User: The target is the UPF0250 protein Q91_1753: MTDNPDDQHNALMDYPCEFTIKTMGLSNIEFDVIVVEIVRRHAPDLSENAVSSKFSKSKKYVSVSITLTAQNKQQMDAIYQDLTDCEHVLMSL

The starting nanobody is: EVQLVESGGGVVQPGRSLRLSCAASGFTIDDYSMHWVRQAPGKGLEWIGNIWLDEDTTYNPSLKSLVTISRDDSTNTLYLQMNSLRAEDTAIYYCARSEPKFVGYLDINFDSWGKGTLVTVSS

Modelled complex:
Amino acid sequence: MTDNPDDQHNALMDYPCEFTIKTMGLSNIEFDVIVVEIVRRHAPDLSENAVSSKFSKSKKYVSVSITLTAQNKQQMDAIYQDLTDCEHVLMSL
Amino acid sequence: EVQLVESGGGVVQPGRSLRLSCAASGFTIDDYSMHWVRQAPGKGLEWIGNIWLDEDTTYNPSLKSLVTISRDDSTNTLYLQMNSLRAEDTAIYYCARSEPKFVGYLDINFDSWGKGTLVTVSS
Repeated sequence: MTDNPDDQHNALMDYPCEFTIKTMGLSNIEFDVIVVEIVRRHAPDLSENAVSSKFSKSKKYVSVSITLTAQNKQQMDAIYQDLTDCEHVLMSL
Repeated sequence: EVQLVESGGGVVQPGRSLRLSCAASGFTIDDYSMHWVRQAPGKGLEWIGNIWLDEDTTYNPSLKSLVTISRDDSTNTLYLQMNSLRAEDTAIYYCARSEPKFVGYLDINFDSWGKGTLVTVSS
């Protein structure tokens, strides 16, 4: 099958487009603040309505989802690079 | 010792449903992203989907309407529900545990795999 999910996610994207980033971190830190700060470096007009969070059932973890209008591939690559470099980001898609 | 043991495979008729189980030991499944992956005869690995630590799920878009992933934290068991099975769903089905950190599902490395359970869809 040629339709790999990541290939569909990145291939044939017409910028600008709406995109949602999901991240996971520990709930005992201000993880939402950390993630929003990373995203705002590259999307400074990000509204607070663009951000949602959800605790895991045990409340040990929190997910933060950010919906933005992605302007170009360079912007998205920079965001994901900063998420990768952040020790507090356990997982991101 | 981390172990993943799949079960529930077998021969089923097209159009039927099947639920696979993956019993995990040596770790707590709600601390990891848990995945289902399959390999049809003579083909490469195909990612089916995952369940996140917050129980959210992400699916391969081509399979999204046919599969549901869930887990039972009290029994440390991962499940794959498959509906409307077709001959092309014949494969060995594996459960897998991701490495703790990943970005994008093409870059996911699995540090533990089950032995797989064979599903054959045949009339």

All structures and binding outcomes here are computed predictions, not laboratory measurements.

With each chain numbered sequentially, does the binder swap S98W favour binding or disfavour it?

Advisor: It disfavours predicted binding. S98, in CDR3, only grazes target M91, and with tryptophan there is no reliable pose. The large ring may not fit. The starting design remains the template, the best so far, on which each swap is made.

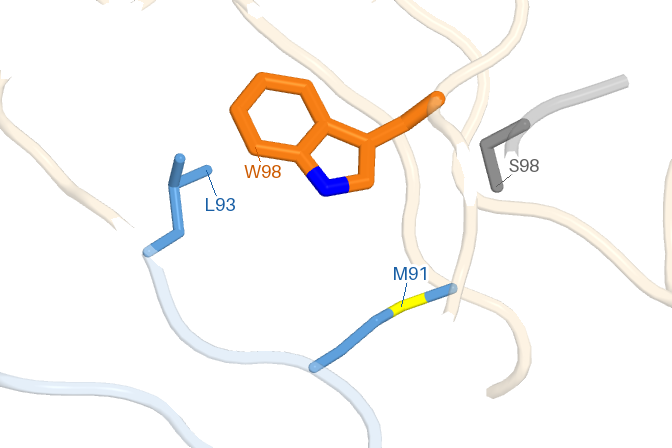
Binder swap S98W, with the old side chain in gray, the new one in orange, and target M91 and L93 in blue. Each close-up shows one of several predicted models, with close polar atoms joined by dashes; a bond that most other predictions lack is treated as absent in the text.

User: What is the expected effect of D54N?

Advisor: Little change is expected, so the template stays. In CDR2, neutral asparagine loses the salt bridge to target K22 but still touches target M24, K54, S56 and S63. The pose shifts, and binder D31 lets go of target K60 and Y61. The contacts don't explain why these losses cost so little.

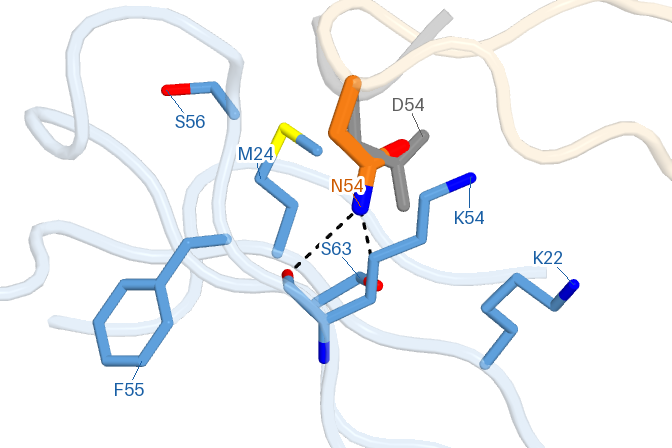
D54N with target K22, M24, K54, S56 and S63.

User: Is binding impaired by P100R?

Advisor: No, it's predicted to be enhanced. The CDR3 proline only brushes target L90 and M91, whereas arginine lies against target Y61 and hydrogen-bonds to it, probably helped by its reach. Binder L106 also meets target H9, while binder K101 loses its hydrogen bond to target T84. R100 joins the template.

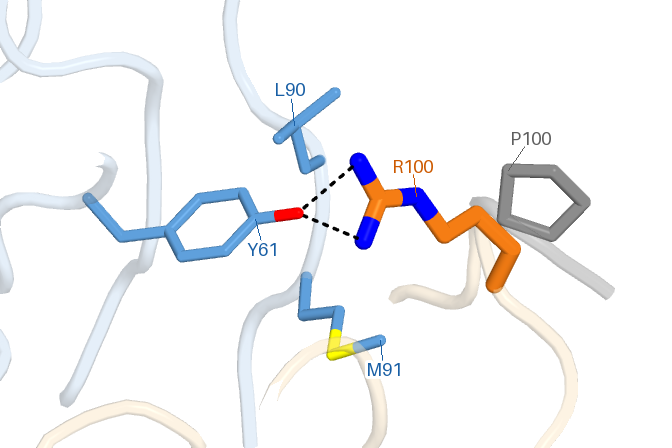
P100R with target Y61, L90 and M91.

User: Is the K101W variant an improvement over the template?

Advisor: No, it's a predicted step backward, and K101 stays. This CDR3 lysine hydrogen-bonds to the target backbone at C86 and V89 and rests against target L90. The variant cannot be placed with confidence, suggesting that a slim chain with an amine tip suits those backbone carbonyls better than a bulky ring.

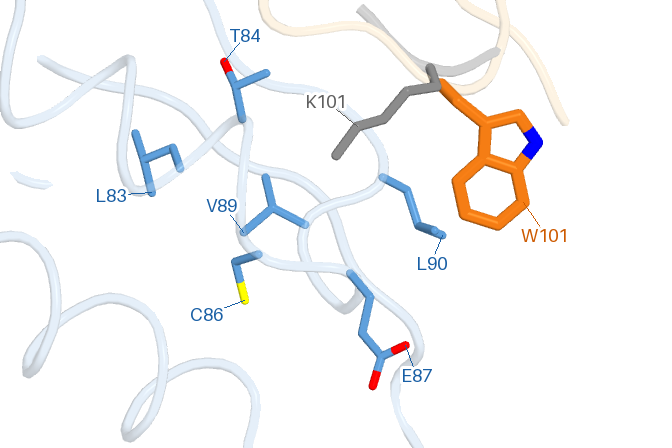
K101W with target T84, C86, V89 and L90.

User: Does V103I favour binding or disfavour it?

Advisor: Neither, the prediction suggests. Valine in CDR3 already touches target L83, T84 and S92. The larger isoleucine adds target V89 and M91, but binder L106 loses target H9, so the changes may cancel. The template keeps V103.

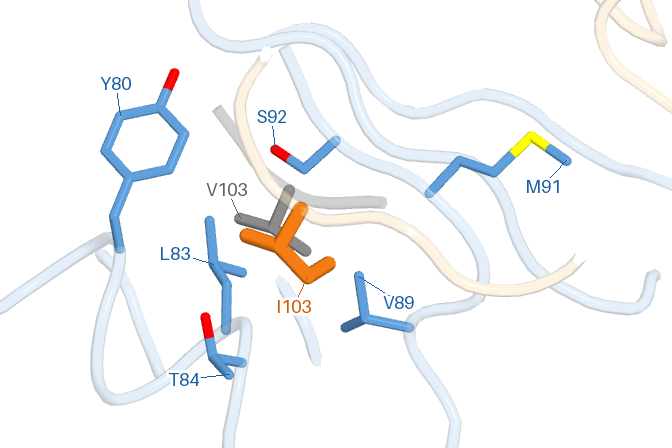
V103I with target L83, T84, V89, M91 and S92.

User: What effect is expected from L53D?

Advisor: It's expected to diminish binding greatly, so L53 stays. This CDR2 leucine nestles against target M24, Y61 and M91, and aspartate yields no dependable pose. Burying a charge in that hydrophobic patch is probably costly.

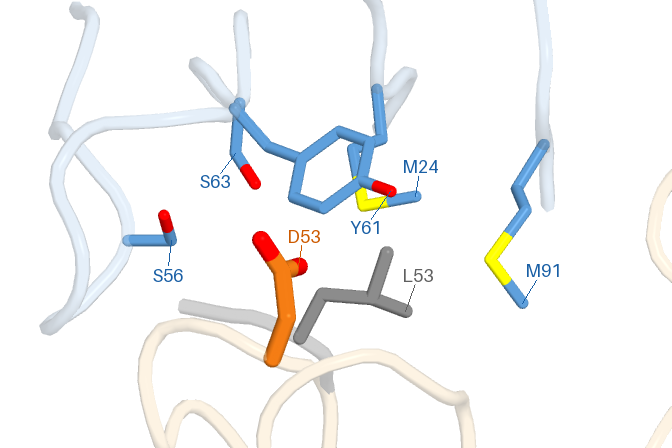
L53D with target M24, Y61 and M91.

User: Is binding impaired by D31Y?

Advisor: Yes, severely in the prediction. D31, in CDR1, forms a salt bridge with target K60, and both touches and hydrogen-bonds to target Y61. Tyrosine leaves the pose uncertain, plausibly because it removes the charge and adds bulk. D31 is kept.

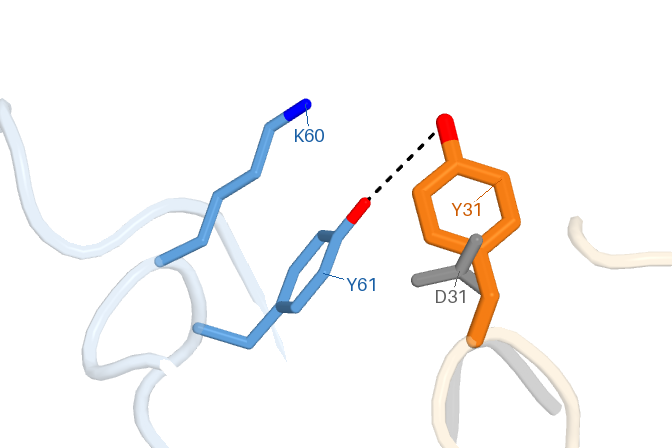
D31Y with target K60 and Y61.

User: Does the F102R variant improve on the template?

Advisor: No, modelled binding is worse, and the template stands. F102, in CDR3, pairs its backbone with those of target L90 and S92 while lying against target M91 and L93. Arginine keeps the L90 pairing but loses that with S92, turning to target T84, D85 and C86. Binder K101 and V103 also lose packing, so arginine may be intruding on its neighbours' sites.

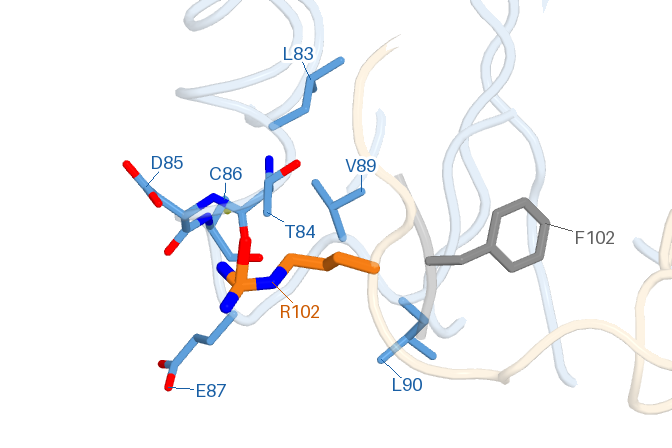
F102R with target T84, D85, C86 and L90.

User: Does E55L favour binding or disfavour it?

Advisor: It disfavours computed binding. E55, in CDR2, sits against target K57 and hydrogen-bonds to its backbone. Leucine's side chain cannot form that bond and finds no lasting contact. Binder D31 also loses its bonds to target K60 and Y61, which may add to the cost. E55 stays.

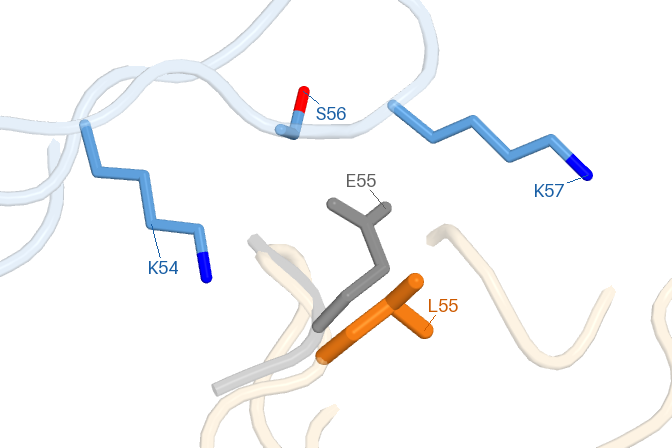
E55L with target K54, S56 and K57.

User: What is the expected effect of L53W?

Advisor: Binding is expected to fall sharply. Leucine's fit against target M24, Y61 and M91 gives way to an unreliable pose. Since both aspartate and tryptophan fare badly, this spot seems to demand moderate size as well as hydrophobicity. The template retains L53.

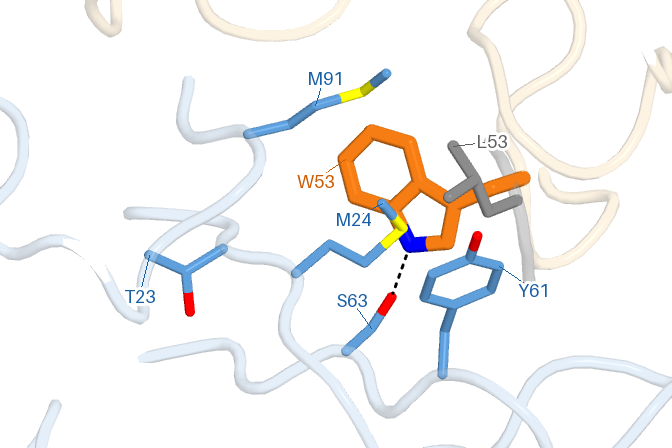
L53W with target M24, Y61, S63 and M91.

User: Is binding impaired by F102Q?

Advisor: Not at all; predicted binding is enhanced, and Q102 enters the template. Glutamine gives up the ring's contacts with target M91 and L93 but preserves the backbone pairing with target L90 and S92. Binder K101 regains its hydrogen bond to target T84, and binder V103 reaches target M91. Set beside F102R, this suggests that intact pairing and well-seated neighbours matter more than the ring.

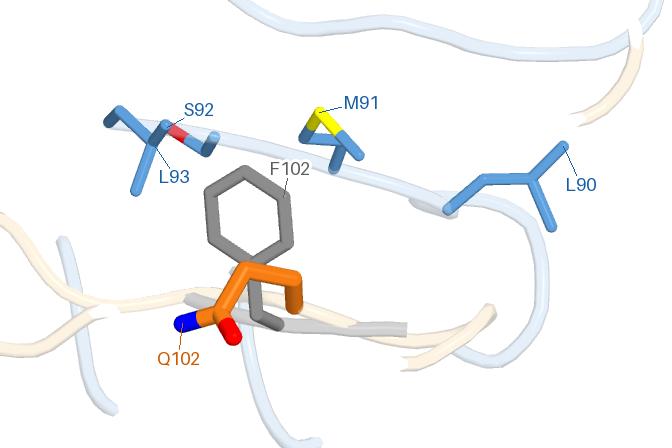
F102Q with target L90, M91, S92 and L93.

User: Is the R100P variant an improvement over the template?

Advisor: No, it's a step backward in predicted binding. Restoring proline trades the hydrogen bond and packing with target Y61 for a glancing touch on target L90. Binder Q102 picks up target L93, apparently too little to compensate. R100 stays, now favoured with either F102 or Q102.

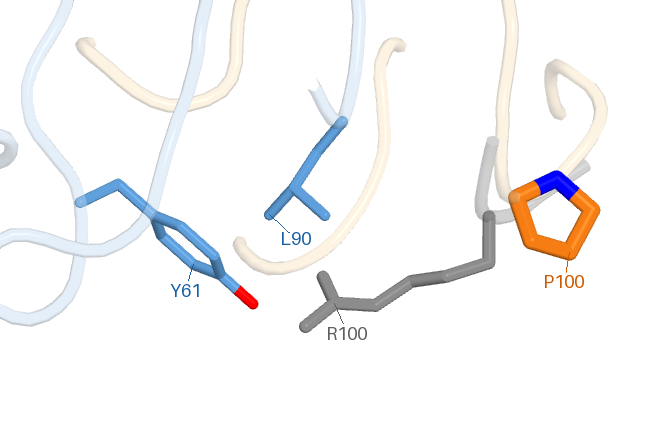
R100P with target Y61 and L90.

User: Does W52Y favour binding or disfavour it?

Advisor: It favours modelled binding, and Y52 is carried forward. The smaller CDR2 ring still covers target M24, M91 and L93 but leaves target K22. The pose shifts: binder framework residue W47 meets target M1, while some packing elsewhere is lost, including binder S33 against target M91. Tyrosine may let the binder settle better, though the contacts don't clearly explain the gain.

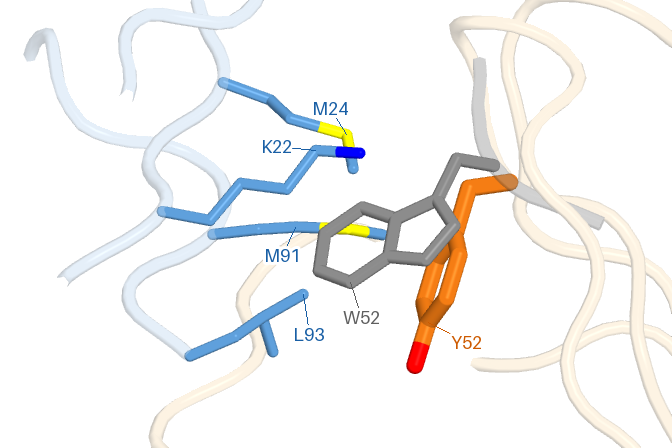
W52Y with target K22, M24, M91 and L93.

User: What should Y52R be expected to do?

Advisor: It's expected to weaken binding greatly, so Y52 stays. Tyrosine covers hydrophobic target M24, M91 and L93, whereas arginine produces no trustworthy pose. A positive charge probably suits neither that patch nor nearby target K22.

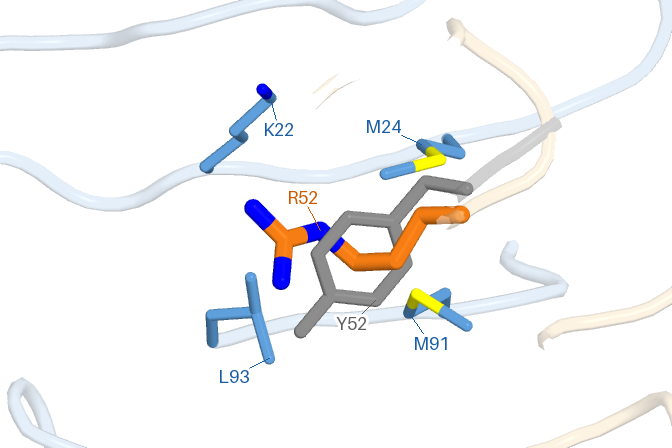
Y52R with target K22, M24, M91 and L93.

User: Is binding impaired by D31E?

Advisor: Yes, the predicted impairment is large. Glutamate keeps the charge but only skims target K60 and Y61, losing aspartate's salt bridge and hydrogen bond. Binder D30 takes over the salt bridge, while binder R100 loses its hydrogen bond to target Y61. Side-chain length seems critical here, and the template keeps D31.

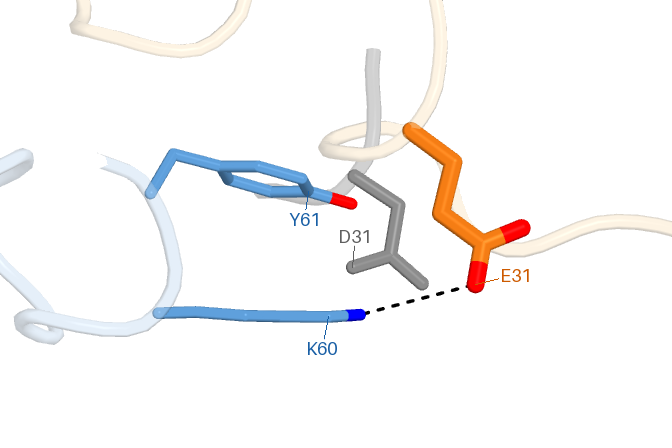
D31E with target K60 and Y61.

User: Is the D107P variant an improvement over the template?

Advisor: No, it's predicted to be on par, and D107 stays. Either residue at this CDR3 position hardly reaches target D3, which may explain the tolerance. Binder Y105 exchanges contact with target L93 for target Y80.

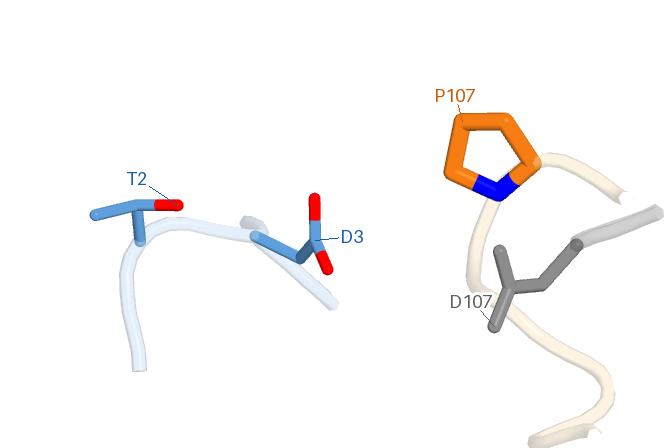
D107P with target T2 and D3.

User: Which design is best overall?

Advisor: The one carrying P100R, F102Q and W52Y. Its predicted binding is far better than that of the start, with moderate confidence in the interface.

Its sequence is: EVQLVESGGGVVQPGRSLRLSCAASGFTIDDYSMHWVRQAPGKGLEWIGNIYLDEDTTYNPSLKSLVTISRDDSTNTLYLQMNSLRAEDTAIYYCARSERKQVGYLDINFDSWGKGTLVTVSS

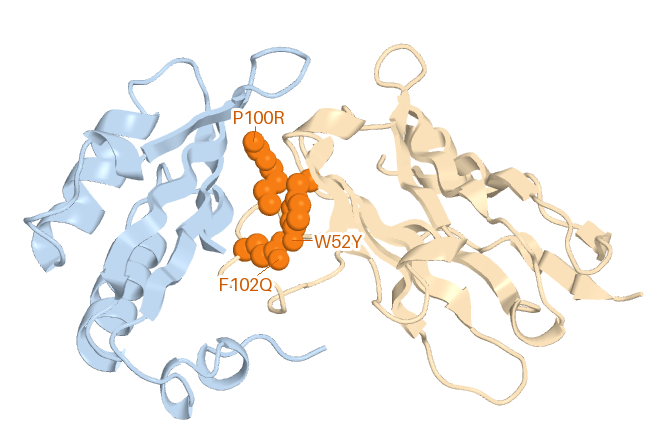
The whole final complex, with the target in pale blue, the binder in pale orange and the side chains that differ from the start as orange spheres.

User: What does this target want from a binder?

Advisor: The predictions favour a closely fitted hydrophobic centre: binder Y52 and L53 against target M24, Y61, M91 and L93. Around it, they favour a short acid at binder 31 for target K60 and Y61, and glutamate over leucine at binder 55 for target K57. Binder D54 and D56 form salt bridges with target K22, although asparagine is tolerated at 54.

In CDR3, they favour R100 reaching target Y61, K101 bonding to the target backbone at T84, C86 and V89, and neutral, polar Q102 preserving backbone pairing with target L90 and S92. Isoleucine at binder 103 and proline at 107 make little difference.

On the binder, the predictions argue against arginine at 52 or 102, aspartate at 53, tryptophan at 53, 98 or 101, proline at 100, and a longer side chain at 31, even one of the same charge.